# Editing a helical minibinder against a Brevundimonas AbiJ domain protein

The starting design is a 67-residue, three-helix minibinder that rests mainly with its second and third helices against an AbiJ N-terminal domain-containing protein from Brevundimonas. All structures and effects here come from computational predictions of the interface, not from measurements.

Target: MYLDPHSGKRVLQIARVAGDKFTEGKWLELGLLTNSHDIVTGHSRLLRSLSWGDPDYPDNVLAVLTQIVARDEANLGIIENYLSGEIEPEGENISTEKSKGRLITFCPAVFDVPEEGVDPKLIAVMMPFDGFSPVYEAITGACQIAGLRAQRADDIWDHQTIIQDVFSLIFRSRAVVCDYTGRNPNVFYEAGIAHTLGKTVIPITQHPSDVPFDVSHHRYIRYLNNSEGLETMKKQLIRKLQSLRS

Starting binder: GKTFRERILEIAEKYYDDPGKLIEAINELFAEAMRVARRNGEDEEEVIARFFQALSAAALEVRRRRR

A model of the two together, with the target as the first chain:
């Protein structure tokens, strides 16, 4: 498909941002969002020139993005929205990238509401990842004892969380466990969606001050991050989860 | 103008029974909030936390009103 001059200017702009900011993971995600994974992975130079820092990388970026937009003109808008935090308007200062966990990437896609209803055994778990494996093990154990199954949204790509998968997990869950420790923005996002969908949210935290003041949670589970504290939290969580079986 | 908190509450009330449209409308408003935050040099992680805390509060408030 032929690109008009206005689309060409927009492609040049997204190519500059992508060439400066994209990791391999972002390329793979963009390929999925634009139904162009074959273009991204099939280009002989794109990912290789990225990983090696070769001087032809900017040319490969432009070529790949041009092919993606030429396949479907709607992809241009999808790419622009994917980059909305990465494209710097005239005069905008993006001085820091703060990453204490996974970045949330939004795209202007219509969410597919799962046709399957609520899974009565499914507990969605929203929590920080780094340093929380023992906490997740305790939550999983509590769910098993209560006859339920815990699931985190960490079984997708190593580098990023796909919004649709998180929405589907929460929508299908019987209830949600949210660990507010450290005030992780992703956990706040996921809790917001869970409350919006009318899900029971069971808040847990190592630090009571991390639980939002303006959210009406009258009872949360405070725990210490050591063997004894996790065992106590597990027992409290079992009691709360068993009450859901009424 | 209306604040983001007020607009979040309006969306939560308007699309209470339509979770797909509710999420779509919230994503559009969130994208606007992030554009404003970047323009003003605000800490993006703080804006994310603030926005979704407000969403939680709005969702709970709408549910209370409908009891």
């Amino acid at each position: 498909m032929y690109l008009d001059p206005h689309s060409g200017k927009r492609v040049l702009q997204i190519a500059r941002v992508a060439g400066d900011k994209f990791t391999e993971g972002k390329w793979l995600e963009l390929g999925l969002l634009t139904n162009s994974h074959d273009i991204v992975t099939g280009h002989s130079r794109l990912l290789r020139s990225l990983s090696w820092g070769d001087p032809d990388y900017p040319d490969n970026v432009l070529a790949v993005l041009t092919q993606i937009v030429a396949r479907d003109e709607a992809n241009l808008g999808i790419i622009e929205n994917y980059l909305s935090g990465e494209i710097e308007p005239e005069g905008e200062n993006i001085s820091t990238e703060k990453s204490k966990g996974r970045l949330i990437t939004f795209c202007p896609a219509v969410f597919d509401v799962p046709e399957e209803g609520v899974d009565p055994k499914l507990i969605a778990v929203m929590m920080p990842f780094d340093g929380f494996s023992p906490v997740y093990e305790a939550i999983t154990g509590a769910c098993q004892i209560a006859g339920l199954r815990a699931q985190r949204a960490d079984d997708i790509w190593d580098h990023q969380t796909i919004i649709q998968d998180v929405f589907s997990l929460i929508f299908r869950s019987r209830a949600v466990v949210c660990d507010y420790t450290g005030r992780n923005p992703n956990v706040f996002y996921e809790a917001g969606i869970a409350h919006t969908l009318g899900k029971t949210v069971i808040p847990i935290t190592q630090h009571p001050s991390d639980v939002p003041f303006d959210v009406s949670h009258h009872r949360y589970i405070r725990y210490l991050n050591n063997s004894e504290g996790l065992e106590t939290m597990k027992k409290q969580l079992i009691r709360k989860l068993q009450s859901l079986r009424s | 103008g209306k604040t983001f908190r007020e607009r979040i509450l309006e969306i939560a009330e308007k699309y209470y029974d339509d979770p797909g449209k509710l999420i779509e409308a919230i994503n559009e408003l969130f994208a606007e909030a992030m554009r404003v935050a970047r323009r003003n040099g605000e800490d993006e992680e703080e804006v994310i936390a603030r926005f979704f805390q407000a969403l939680s509060a709005a969702a709970l408030e709408v549910r209370r009103r409908r009891r």

Binder helix 3 supplies most of the contacts. Its E45, I48, A49, F52 and Q53 cover a patch around target P185, F188 and Y189, while L55, S56, A59, L60 and R63 follow the target from G192 to G198. On helix 2, I23 sits against target F111, F167 and I193.

## 1. I48D/F52I/Q53R

I48D/F52I/Q53R is predicted to leave the binder holding the target far less tightly. Originally, I48 touches target P185, F52 meets target F106, F188 and Y189, and Q53 lies against target F188 and P212. The candidate cannot be placed reliably, perhaps because it brings new charges onto a largely nonpolar patch. The start remains the running best.

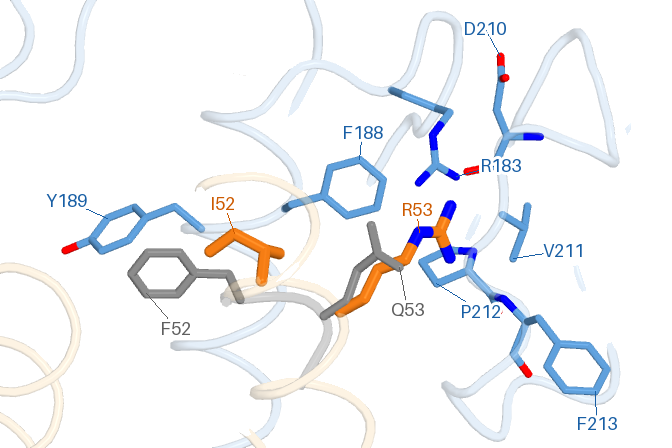
F52I and Q53R laid onto the earlier pose near target F188, Y189 and P212, with old side chains gray, new ones orange and target residues blue. In every panel, a dashed line is a polar contact in that particular model; the text counts only contacts that most of the models share.

## 2. D43S/L55Q/A59K

Following D43S/L55Q/A59K, the modelled complex is much less stable. Binder D43 has no lasting contact, but L55 rests on target G192 and A59 on target H195. No dependable pose emerges. A polar glutamine and a long, charged lysine plausibly fit these close contacts poorly, and the edits are dropped.

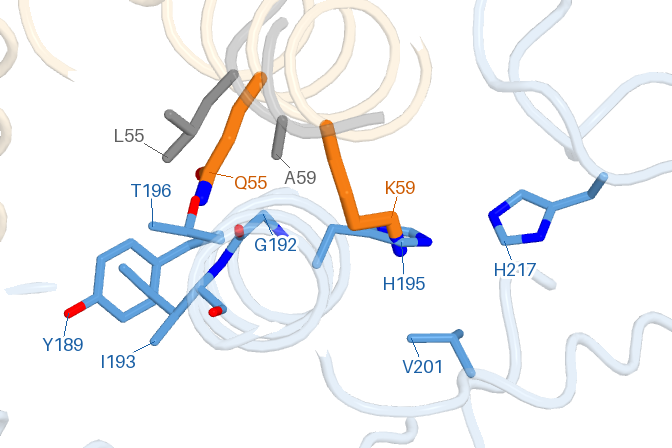
L55Q and A59K laid onto the earlier pose near target G192, H195 and T196.

## 3. R39W/S56A

R39W/S56A appears detrimental to predicted binding. Binder R39 has no steady partner, whereas S56 hydrogen bonds to target H195 and the backbone of target G192. Alanine lacks the hydroxyl for such bonds, a likely cost, although the new pose is uncertain and the tryptophan may contribute. Neither edit stays.

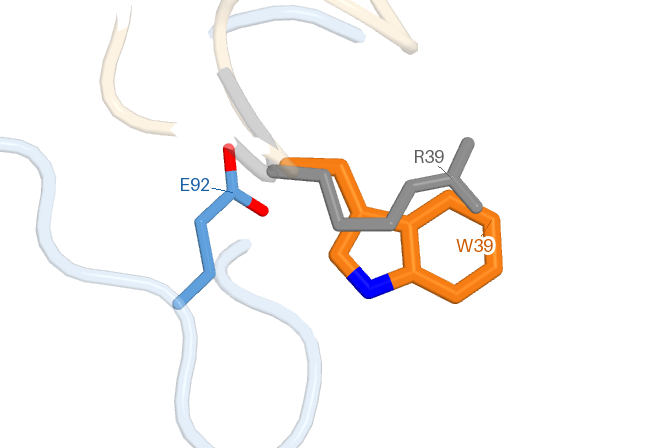
R39W laid onto the earlier pose near target E92.

## 4. F52V/L60I/R63Q

F52V/L60I/R63Q is expected to loosen binding. Beforehand, F52 lies among the target's aromatic rings, L60 on target H195 and R63 on target G198. Valine and isoleucine branch near the backbone and may suit helix 3 less well, but there is no trustworthy pose to check. The running best is unchanged.

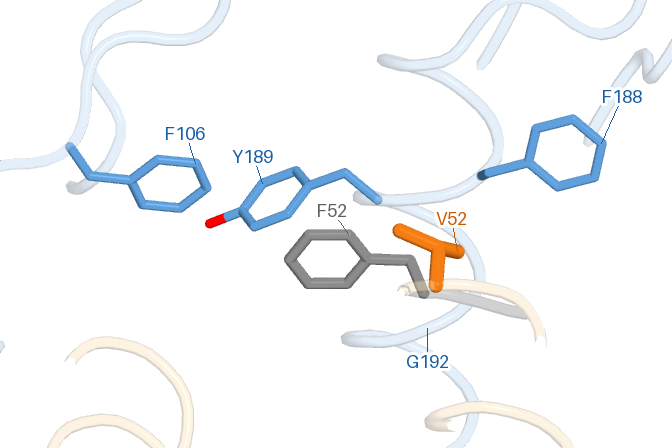
F52V laid onto the earlier pose near target F106, F188 and Y189.

## 5. G20M/N27W

With G20M/N27W, the computed complex is less stable. On binder helix 2, G20 only grazes target V113, and N27 leans on target F111. Both edits add considerable bulk, which might crowd this face, though the candidate's placement is unresolved. Both are discarded.

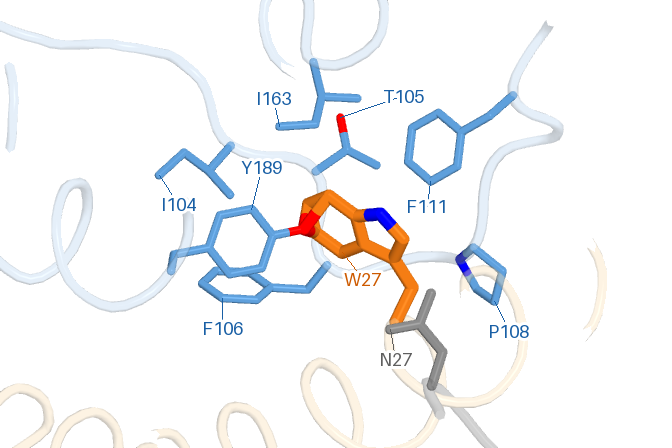
N27W near target F106, P108 and F111.

## 6. Q53E/A54I

Q53E/A54I looks beneficial to predicted binding. Binder E53 keeps the glutamine's contacts with target F188 and P212 and adds a salt bridge to target R183. Binder I54 reaches target W52, where alanine had no steady contact, and R63 gains a hydrogen bond to the backbone of target T196. Charge pairing and extra nonpolar packing could both help, but their shares cannot be separated. This becomes the running best.

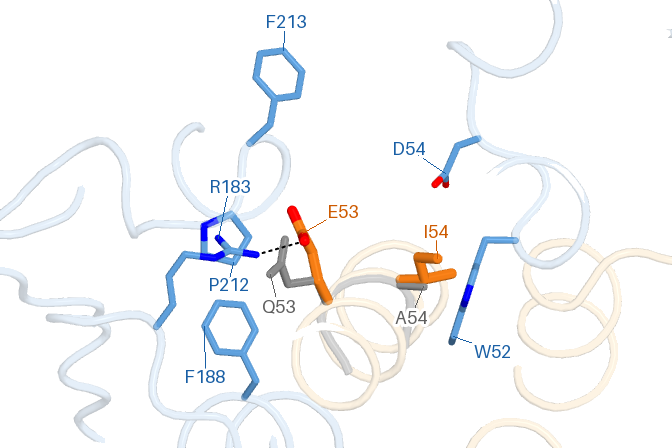
Q53E and A54I near target W52, R183 and F188, with the old binder laid onto the new pose.

## 7. E42D/R63H

E42D/R63H is predicted to leave binding about as tight as before. The pose shifts, and the shorter D42 lacks the salt bridge that E42 makes with target R48. Binder H63 takes over both of arginine's roles, bonding to the backbone of target T196 and touching target G198. The lost bridge carries no evident net cost, but the pair is not adopted.

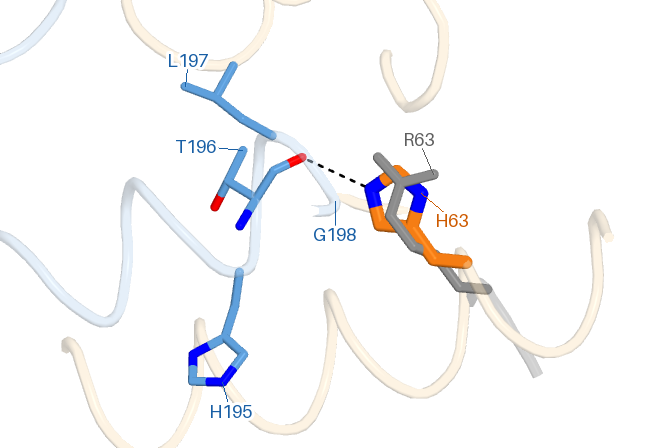
R63H near target T196 and G198, with the old binder laid onto the new pose.

## 8. R38M/L55F/R63Q

After R38M/L55F/R63Q, the modelled complex is less stable. Binder position 38 stays out of contact, F55 adds target Y189 to its packing, and Q63 trades the bond to target T196 for bonds to target H195 and the K199 backbone. Meanwhile the binder moves: E45 leaves target P185, A49 leaves target F188, and S56 loses its bond to target H195. The larger ring may displace helix 3. The edits are dropped.

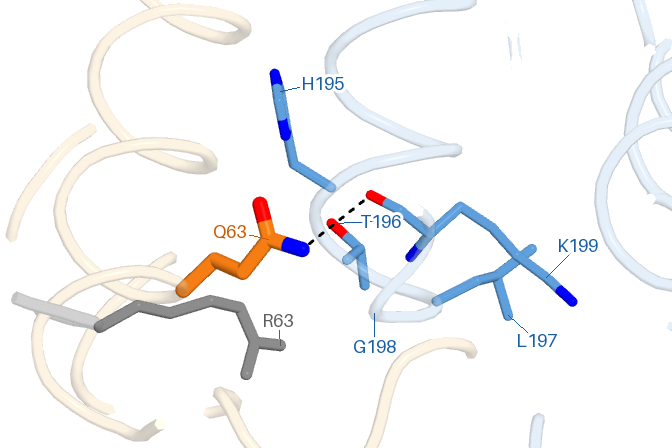
R63Q near target H195, G198 and K199.

## 9. P19M/A49N/R50N

P19M/A49N/R50N appears highly detrimental to computed binding. In the running best, P19 touches target L197, A49 touches target F188, and R50 lies on target W52 while pairing with target D54. The candidate finds no convincing pose. Losing that positive charge and setting a polar amide against target F188 are both plausible causes. Nothing is kept.

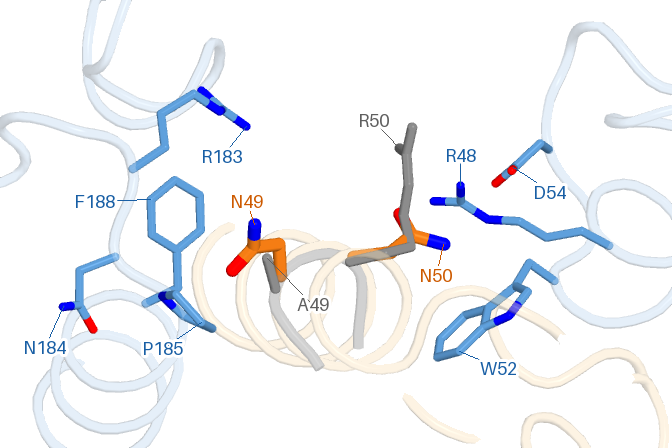
R50N and A49N near target W52, D54 and F188.

## 10. R35V/E42R/L60N

R35V/E42R/L60N is expected to weaken binding greatly. Binder R35 has no regular contact, but E42 pairs with target R48, and L60 covers target H195 and H218. With no reliable new pose, I can only suggest that R42 repels target R48 and asparagine replaces leucine's packing poorly. Candidate 6 remains the running best.

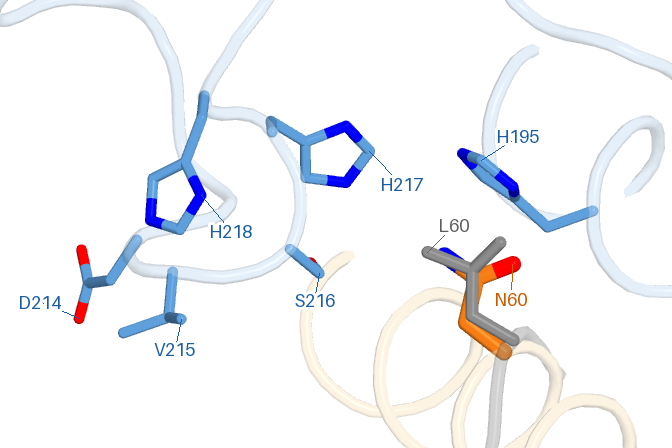
L60N near target H195, D214 and H218.

## 11. A49I

Following A49I, the predicted complex is far more stable. Alanine touches only target F188, while isoleucine spans target R183, P185 and F188. The binder resettles, bringing F30 and F52 onto target F106 and taking T3 and F4 off target G53 and S51. This lone edit earns the credit, probably by filling space that alanine leaves open, and gives the new running best.

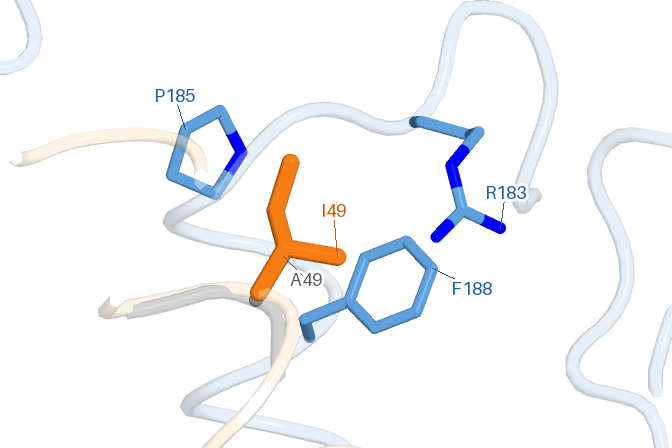
A49I near target R183, P185 and F188, with the old binder laid onto the new pose.

## 12. E42D

E42D seems inconsequential for predicted binding. In the current running best, this binder loop residue no longer has a steady partner, and aspartate finds none either, despite a shift in pose. That may be why shortening it matters so little. The edit is not retained.

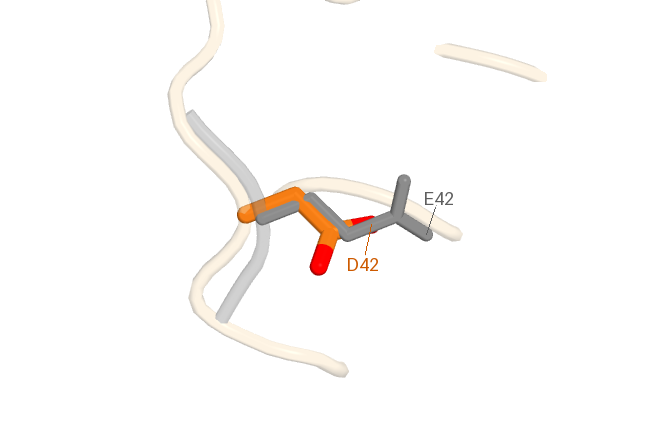
E42D, with no target residue close enough to draw.

## 13. P19I/G20L/L55Y

P19I/G20L/L55Y is predicted to leave the binder much more loosely attached. Binder I19 firms up a glancing contact with target L197, L20 finds no partner, and Y55 keeps target G192 while adding a hydrogen bond to target T196. As the pose changes, F30 gains target Y189, but F52 loses target F106 and S56 its bond to target H195. As in candidate 8, an aromatic at binder position 55 may be too bulky. The edits are rejected.

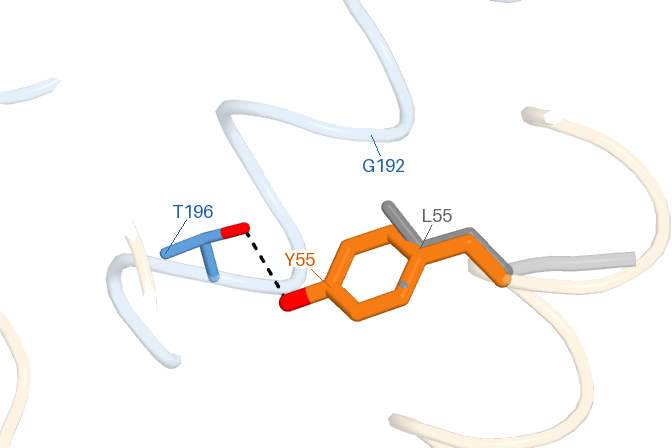
L55Y near target G192 and T196, with the old binder laid onto the new pose.

## 14. E24Y/R38A/F52E

With E24Y/R38A/F52E, the computed complex is much less stable. Beforehand, binder E24 touches target V110, R38 has no steady contact, and F52 faces target F106, F188 and Y189. Burying a carboxylate among those rings is a likely penalty, although no clear pose supports this. Candidate 11 stays the running best.

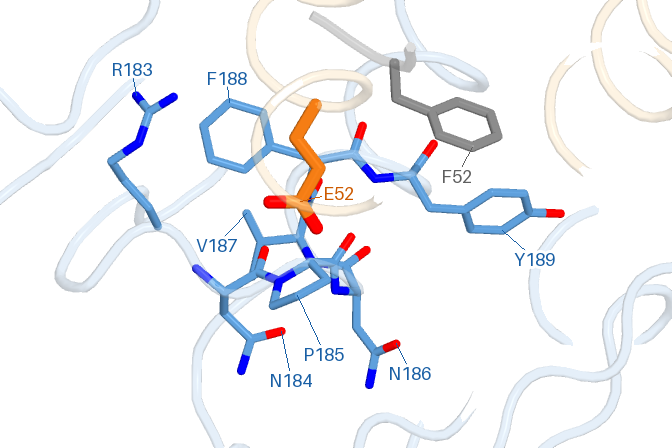
F52E laid onto the earlier pose near target P185, F188 and Y189.

## 15. N40L/E42D/R63H

N40L/E42D/R63H appears beneficial to modelled binding. In a shifted pose, previously unengaged positions meet target R48: L40 through a backbone hydrogen bond and D42 through a salt bridge. Binder H63 keeps target G198 and bonds to the backbone of target T196, while P19 and E24 gain target F171 and A109. The neutral results of candidates 7 and 12 hint at a role for N40L, but it is not tested alone. All three edits enter the running best.

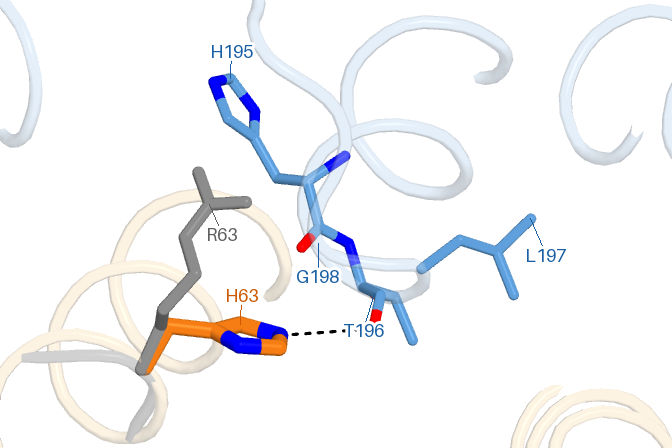
R63H near target H195, T196 and G198, with the old binder laid onto the new pose.

## 16. N27Q

N27Q is expected to leave binding roughly as tight. The longer binder amide gives up target F111 for target F106 and I162, including a hydrogen bond to the latter's backbone. The exchange seems to balance out, and the running best is unchanged.

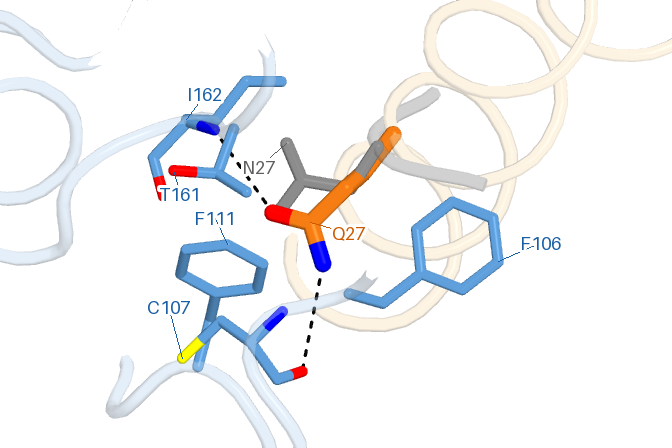
N27Q near target F106, F111 and I162.

## 17. F30E/R39V/D42N

After F30E/R39V/D42N, the predicted complex is far less stable. Binder R39 loses its salt bridge to target E24, and D42 loses its bridge to target R48. Binder E30, replacing a ring with no steady target contact, just brushes target F106, and the pose moves. The lost charge pairs may matter, as may disturbed packing within the binder. None of the edits is kept.

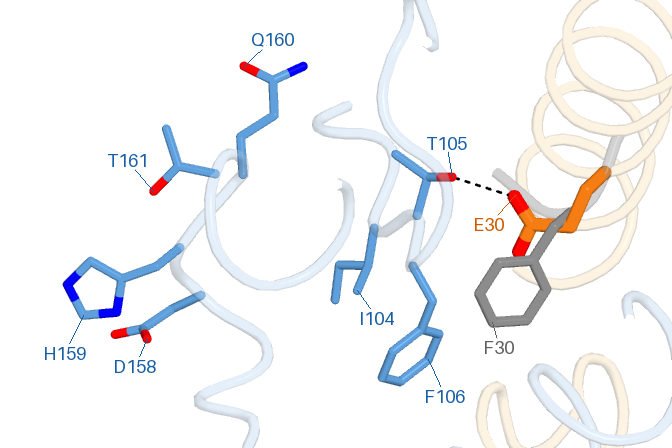
F30E near target I104, T105 and F106.

## 18. N27Q/E45D/F52G

N27Q/E45D/F52G looks beneficial to predicted binding. Binder Q27 trades target F111 for A109 and F167, D45 stays on target P185, and G52 only skims target F188, Y189 and G192. Binder F30 and F51 now meet target Y189, and I23 adds target L197. Removing the ring may let its neighbours settle closer, though the gain cannot be assigned to one edit. All three are carried forward.

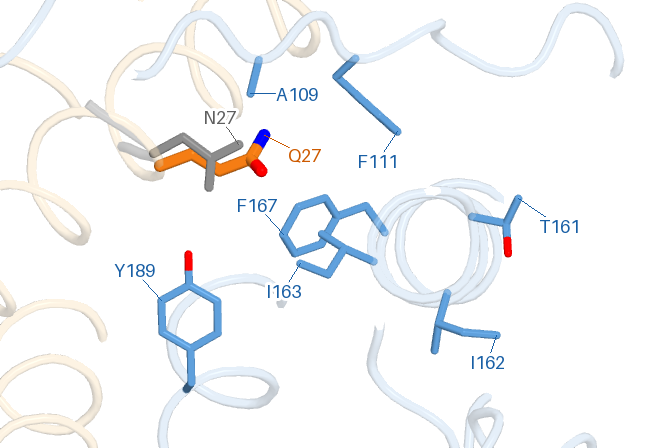
N27Q near target A109, F111 and F167.

## The final design and what the target wants

Candidate 18 is the overall best, with far better predicted binding than the start. It carries N27Q/N40L/E42D/E45D/A49I/F52G/Q53E/A54I/R63H.

Final binder: GKTFRERILEIAEKYYDDPGKLIEAIQELFAEAMRVARRLGDDEDEVIIRFGEILSAAALEVHRRRR

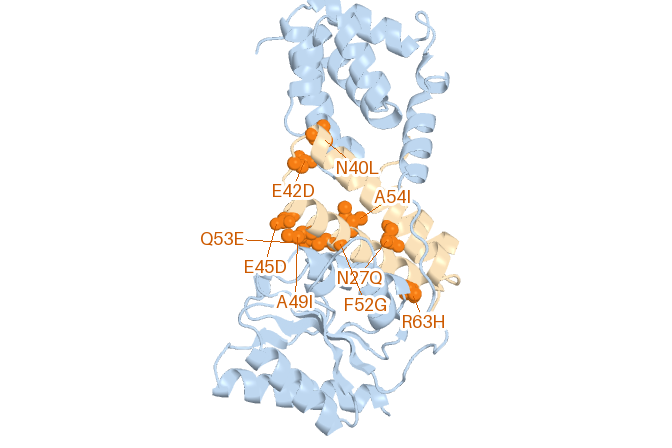
The final complex, with the target pale blue, the binder pale orange and side chains that differ from the start as orange spheres.

The predictions favor a largely nonpolar helix along the target from P185 to T196. The clearest evidence is for isoleucine at binder position 49, against target R183, P185 and F188. An acid at 53 facing target R183 and a hydrophobe at 54 on target W52 are favored together. The best design also keeps aliphatic I23, I48, L55 and L60, a small A59, and hydrogen bonds from S56 and H63 around target H195. Its D42 and R50 complement target R48 and D54.

Judging from combined edits, the predictions disfavor acids at binder positions 30, 48 and 52, positive charge at 42, 53 and 59, aromatic or polar residues at 55, and loss of the hydroxyl at 56. Position 52 needs no ring in the final context, yet candidates with valine or isoleucine there fare worse, so judge it together with its neighbours.